Side-chain changes in a nanobody against a Companilactobacillus bacteriocin immunity protein

The target is a bacteriocin immunity protein from Companilactobacillus, or possibly one domain of it. The site is a helical surface where exposed tyrosines lie among polar and charged side chains, and the binder is a 116-residue nanobody. All structures and binding outcomes here are computed predictions rather than measurements.

Target sequence: MKLNDNSEAKKVLSELYTDMNNAENVDTDGYCKELILSTYNLLDENYSLTHLFGKLKEDKKVLKALDGMGSGEDYMQKIDWMSHNPGFTVE

Starting nanobody: QVQLVESGGGLVQPRGSLRLSCAASGFTSSIILVSWYRQAPGKEREMVSTITMDIGFENYSDSVKGRFTISRDNAKNTVYLHMNSLKPEDTAVYYCNAYTKYGSPWGQGTQVTVSS

Backbone model:
Amino acid sequence: MKLNDNSEAKKVLSELYTDMNNAENVDTDGYCKELILSTYNLLDENYSLTHLFGKLKEDKKVLKALDGMGSGEDYMQKIDWMSHNPGFTVE
Amino acid sequence: QVQLVESGGGLVQPRGSLRLSCAASGFTSSIILVSWYRQAPGKEREMVSTITMDIGFENYSDSVKGRFTISRDNAKNTVYLHMNSLKPEDTAVYYCNAYTKYGSPWGQGTQVTVSS
């Protein structure tokens, strides 16, 4: 039924990347945007979703960037969800 | 290594349309995401649109949402930006960028001019 659960994680990361690039005075050194894309790349490798999203959730620069975004609370909820759900299938 | 070449820019009247192309060559299987950016004279470069190369998920800035469409043709290693309802404020040099594991190369840019 569903192709895989990594598709939703990929959507969240790509949306965040775009929205963060469009946010004024957020992540001006590019650190968070680079981390987001490198995390996207790792989703197809042998890493757990909870580990990858847990590292994003704990990164203080990521937290600061999200706090500066109008959509930041929505993204924080999505990241938190991904960090606590150990790959339950959505079949 | 990945090389990108943009094309399709030109002079167009307001409310007109253009299609930009970003042709990739080299290690194109390493490309994760392609972005279109633009830079108007005297302004900072800004992101316009992105597409993920594996699943084709599209994102747009608010300034172009509903007017521009990004698409890909993986067989041709080409990403397109279909620009409709063009406004004078869309005048800029448009650049494509590819994010890869080996670096994030840029194309040379293509000029889009919307007459006022």

Numbering runs sequentially along each chain, without an antibody scheme. At the start, the binder's CDR2 covers target residues from Lys10 to Thr18 and reaches across to Tyr40. CDR1 meets the target's Tyr17, Tyr40 and Asn41, CDR3 meets its Glu34 and Leu37, and the framework adds Met47. Each mutant is made from the incumbent, the best design so far, and compared with it.

With T52I, in CDR2, predicted binding weakens sharply. The binder's Thr52 rests against target Tyr40, whereas the isoleucine mutant cannot be placed reliably on the target. Exchanging a hydroxyl for a larger hydrocarbon group may crowd this spot, though there are no new contacts to confirm that.

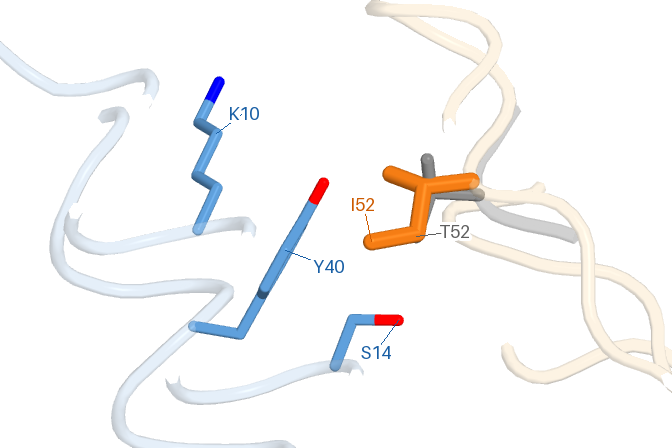
T52I beside target Lys10, Ser14 and Tyr40, with the old side chain gray, the new one orange and target residues blue. Here and below, any dashes link polar atoms that lie close in one sampled model; some don't hold up in repeat predictions, and the text doesn't count them.

In this model, F57W appears to leave the binder worse at binding the target. Phe57, also in CDR2, lies against target Lys11 and Glu15. Tryptophan keeps the lysine contact and donates a hydrogen bond to the glutamate, so perhaps its bulk costs more than that bond returns.

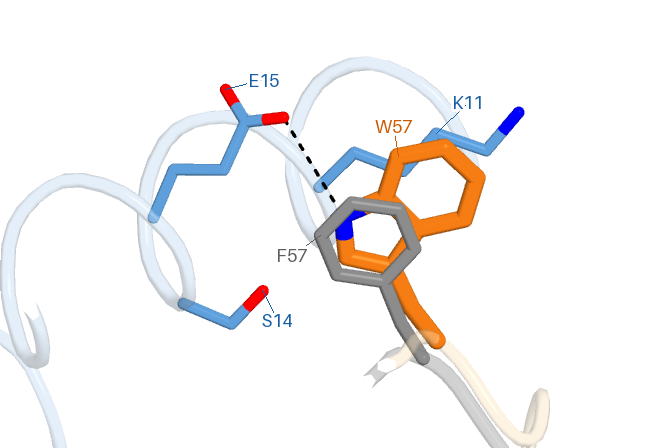
F57W with target Lys11, Ser14 and Glu15.

Upon F57L, the complex is predicted to form more readily. Leucine gives up the phenylalanine's contact with target Glu15 and settles against Lys10 and Lys11, while binder Thr52 gains a hydrogen bond to target Tyr40. A smaller aliphatic group plausibly suits the lysines' hydrocarbon stems and lets the loop seat better. This mutant becomes the incumbent.

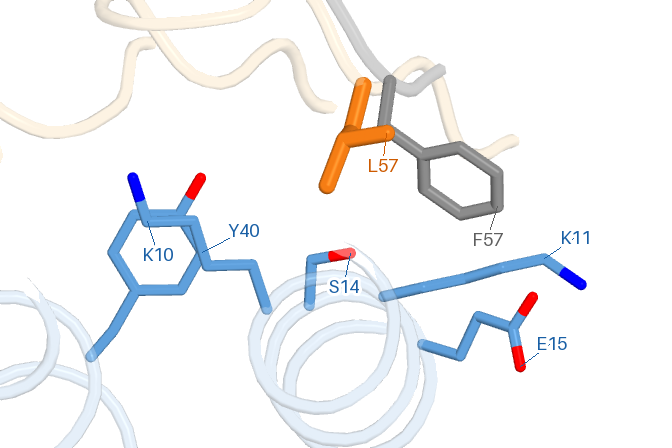
F57L with target Lys10, Lys11, Ser14, Glu15 and Tyr40.

With N59M, modelled binding falls steeply. Asn59 of CDR2 hydrogen-bonds to target Ser14 and touches Glu15 and Thr18; with methionine, no dependable bound arrangement emerges. The longer, nonpolar side chain probably cannot stand in for the amide on this polar stretch of helix.

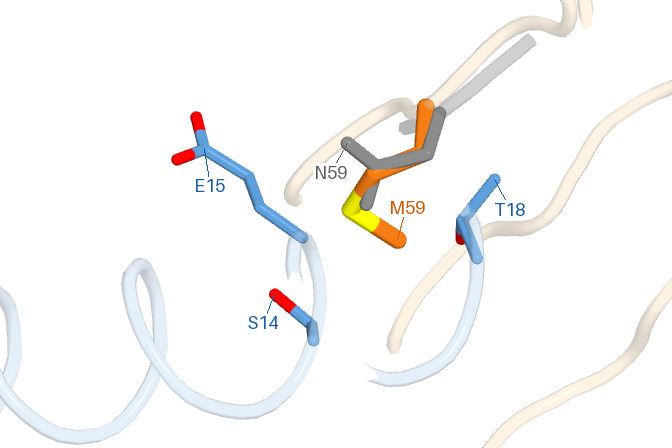
N59M with target Ser14, Glu15 and Thr18.

In the model, T50N appears to make the nanobody a better binder. Thr50 of CDR2 leans on target Tyr17 and hydrogen-bonds to Thr18, and asparagine retains only the hydrogen bond. The amide may make it with better geometry, but the contacts alone do not explain the gain. The change is carried forward alongside F57L.

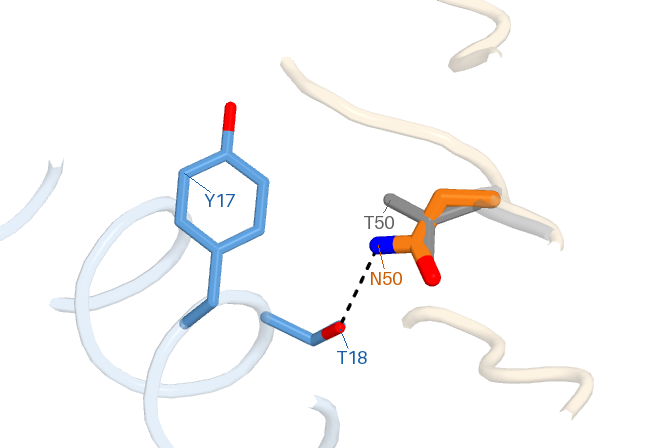
T50N with target Tyr17 and Thr18.

Upon V34I, the complex is expected to form about as readily as before. Neither side chain at this CDR1 position makes lasting contact with the target, which is presumably why an extra carbon matters little. The incumbent keeps its valine.

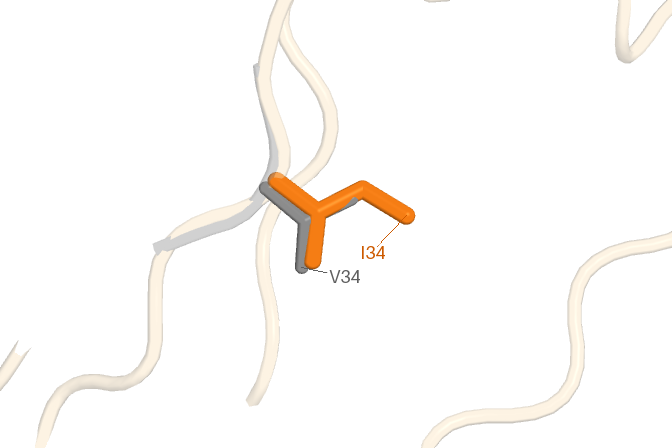
V34I, with no target residue near enough to be drawn.

With L33A, predicted binding becomes much weaker. Leu33 of CDR1 sits against target Tyr17, while alanine has no consistent partner. The hydrogen bond from binder Tyr99 to target Glu34 also disappears, suggesting that the leucine both covers the target's aromatic ring and steadies the neighbouring interface.

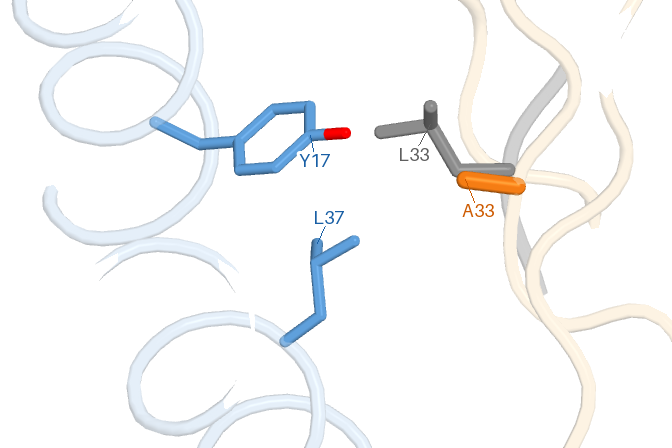
L33A with target Tyr17 and Leu37.

As modelled, T52S leaves the nanobody a poorer binder. Serine preserves the hydrogen bond to target Tyr40 but loses the threonine's close packing with that residue. The two differ by one methyl group, so that small piece of nonpolar surface seems to contribute.

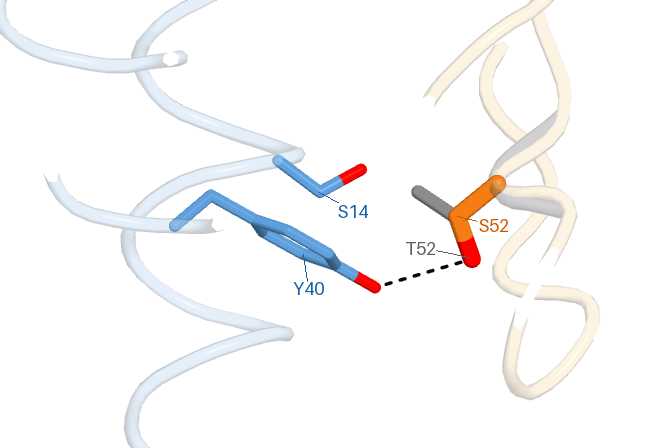
T52S with target Ser14 and Tyr40.

Upon I55L, the computed complex forms about as readily. In the incumbent, Ile55 of CDR2 nestles against target Ser7 and Lys10, and leucine does the same. The position of the branch apparently matters little here, and isoleucine stays.

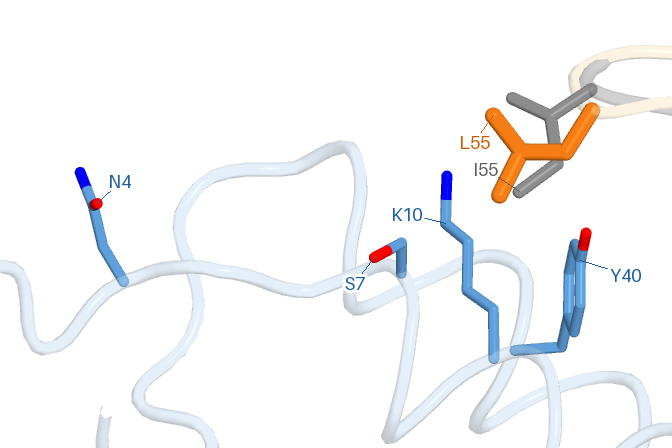
I55L with target Asn4, Ser7, Lys10 and Tyr40.

With Y99L, binding is predicted to weaken greatly. Tyr99 of CDR3 spreads over target Glu34 and Leu37 and hydrogen-bonds to the glutamate. Leucine reaches only Leu37. The penalty could reflect the missing ring, the missing hydroxyl or both, since this change removes them together.

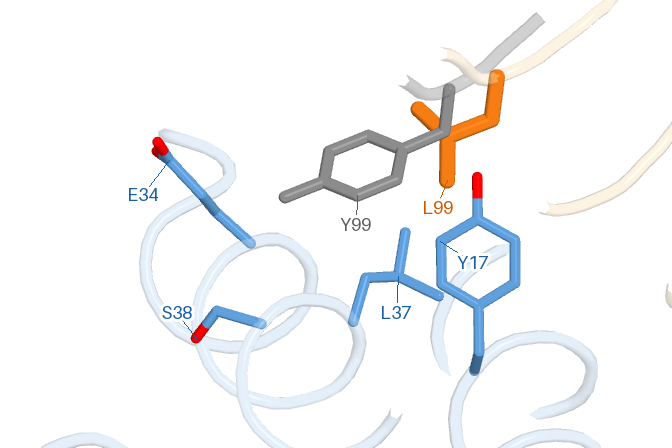
Y99L with target Tyr17, Glu34, Leu37 and Ser38.

In this model, D54V appears to leave the binder far worse at engaging the target. Asp54 of CDR2 forms a salt bridge with target Lys10 and both touches and hydrogen-bonds to Tyr40, although it lies near the like charge of target Asp44. With valine, the nanobody adopts a different pose, in which this residue contacts target Glu34 and makes a backbone hydrogen bond with it. The carboxylate's interactions probably fix the loop's position and outweigh any repulsion.

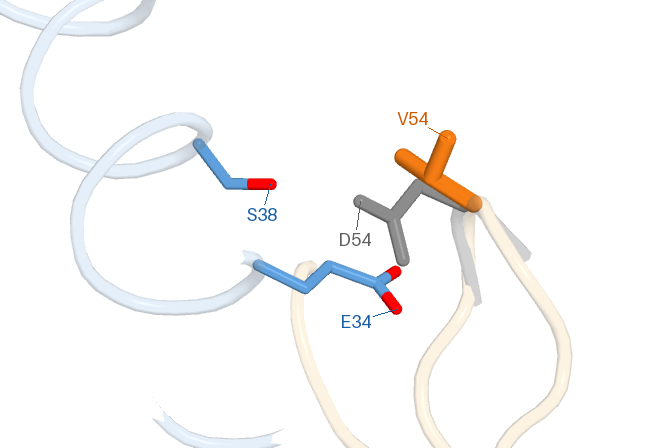
D54V with target Glu34 and Ser38, the old binder superposed on the new pose.

Upon Y99F, the complex is predicted to form about as readily as the incumbent's. Phenylalanine loses the hydrogen bond to target Glu34 but still lies across both Glu34 and Leu37. Set beside Y99L, this points to the broad aromatic ring as the useful part and the hydroxyl as dispensable. Tyrosine is retained.

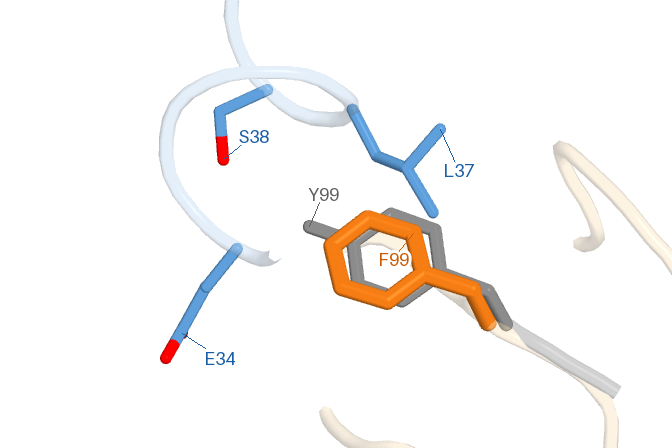
Y99F with target Glu34, Leu37 and Ser38.

With I32T, predicted binding improves. Ile32 of CDR1 touches target Tyr40 and Asn41, and threonine keeps both contacts while adding a hydrogen bond to Asn41. The likely advantage is that it preserves the branched shape and gives the target's amide a polar partner. This mutant, which also carries F57L and T50N, becomes the incumbent.

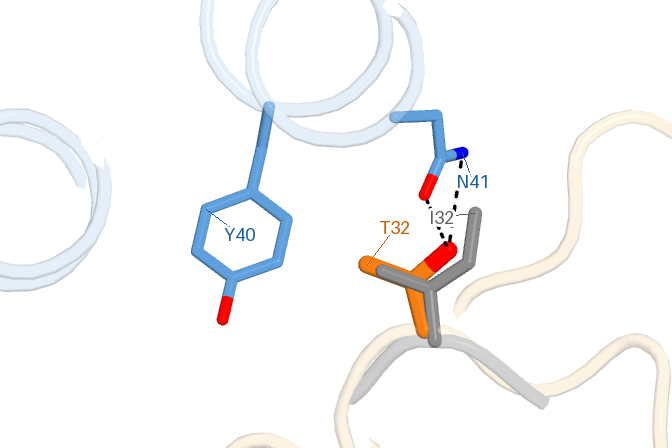
I32T with target Tyr40 and Asn41.

In the model, I55Q makes the nanobody a much poorer binder. Glutamine trades the isoleucine's packing against target Ser7 and Lys10 for a hydrogen bond to Ser7. The pose shifts, and a hydrogen bond that the incumbent makes from framework Tyr37 to target Asn21 is lost. Since leucine is tolerated here, nonpolar contact seems to be what keeps the binder seated.

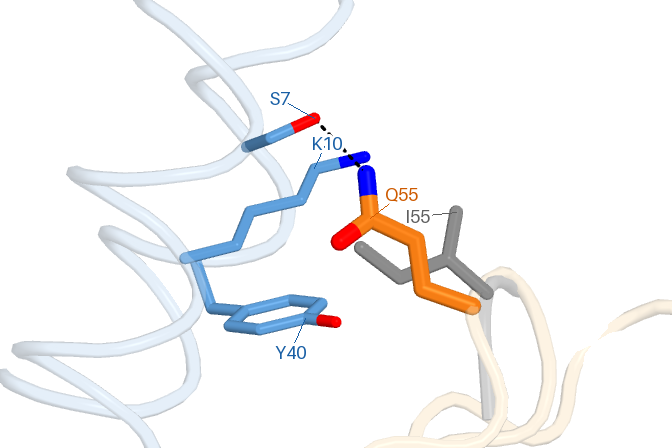
I55Q with target Ser7, Lys10 and Tyr40.

Upon N59T, the modelled complex forms far less readily. The incumbent's Asn59 hydrogen-bonds to target Ser14 and touches Thr18. Threonine contacts Ser14, Glu15 and Thr18, but its hydrogen bond goes to Thr18 instead. Together with N59M, this suggests that the bond to Ser14 matters specifically, and that other contacts nearby do not replace it.

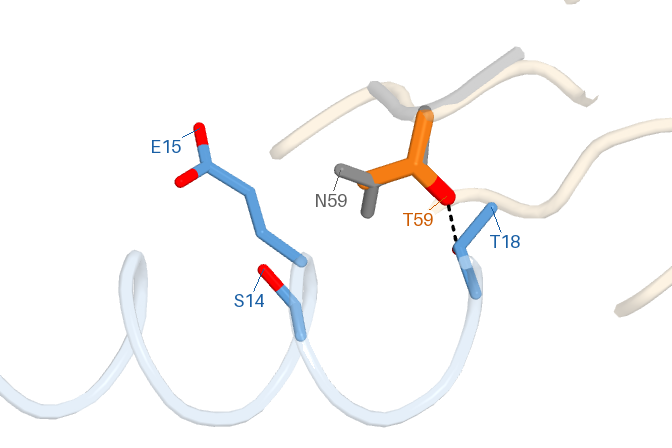
N59T with target Ser14, Glu15 and Thr18.

With T52N, predicted binding drops severely. Binder Thr52 both hydrogen-bonds to target Tyr40 and fits closely against it, while the asparagine mutant yields no trustworthy pose. Polarity alone is apparently not enough. Isoleucine and asparagine both fare far worse and serine loses less, which would fit a tight space matched to threonine.

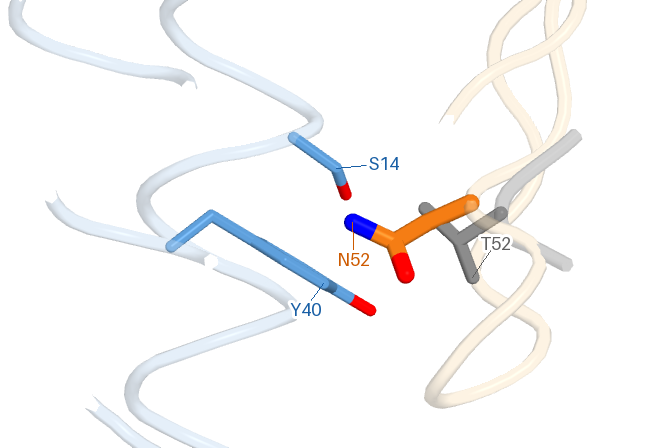
T52N with target Ser14 and Tyr40, the mutant superposed on the earlier design's pose.

The best design overall carries I32T, T50N and F57L. It is predicted to bind far better than the starting nanobody, and its interface is modelled with confidence.

Final nanobody: QVQLVESGGGLVQPRGSLRLSCAASGFTSSITLVSWYRQAPGKEREMVSNITMDIGLENYSDSVKGRFTISRDNAKNTVYLHMNSLKPEDTAVYYCNAYTKYGSPWGQGTQVTVSS

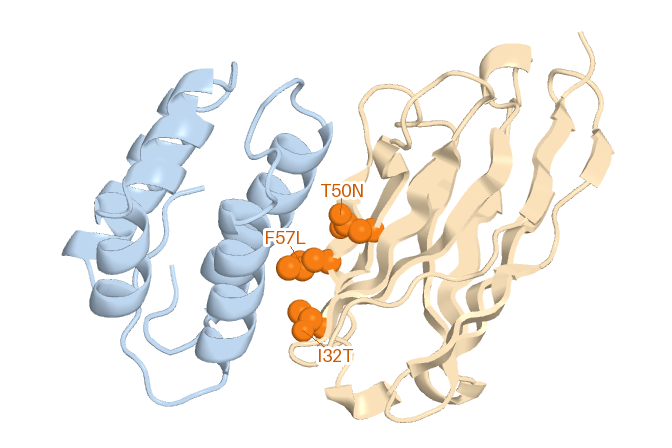
The whole final complex, with the target pale blue, the binder pale orange and the side chains that differ from the start as orange spheres.

The predictions favor a binder whose CDR2 places short polar side chains precisely: Asp54 against target Lys10 and Tyr40, Thr52 against Tyr40, Asn59 bonded to Ser14 and Asn50 bonded to Thr18. Where that loop crosses the target's Ser7, Lys10 and Lys11, they favor medium-sized aliphatic groups, isoleucine or leucine at binder position 55 and leucine at 57.

Elsewhere they favor binder Thr32 for packing and hydrogen bonding at target Asn41, Leu33 over target Tyr17, and an aromatic ring at position 99 across target Glu34 and Leu37. The framework's Tyr37 and Met47 also meet the target around Asn21, though neither is tested by a change.

On these predictions, the things to avoid in the binder are trimming the side chains at 33 and 52, enlarging 52 or 57, removing the carboxylate at 54 or the ring at 99, replacing the amide at 59, and putting a polar group such as glutamine at 55. A new hydrogen bond seems to help when the existing fit survives, as at position 32, and to be a poor trade when it displaces packing or an established bond.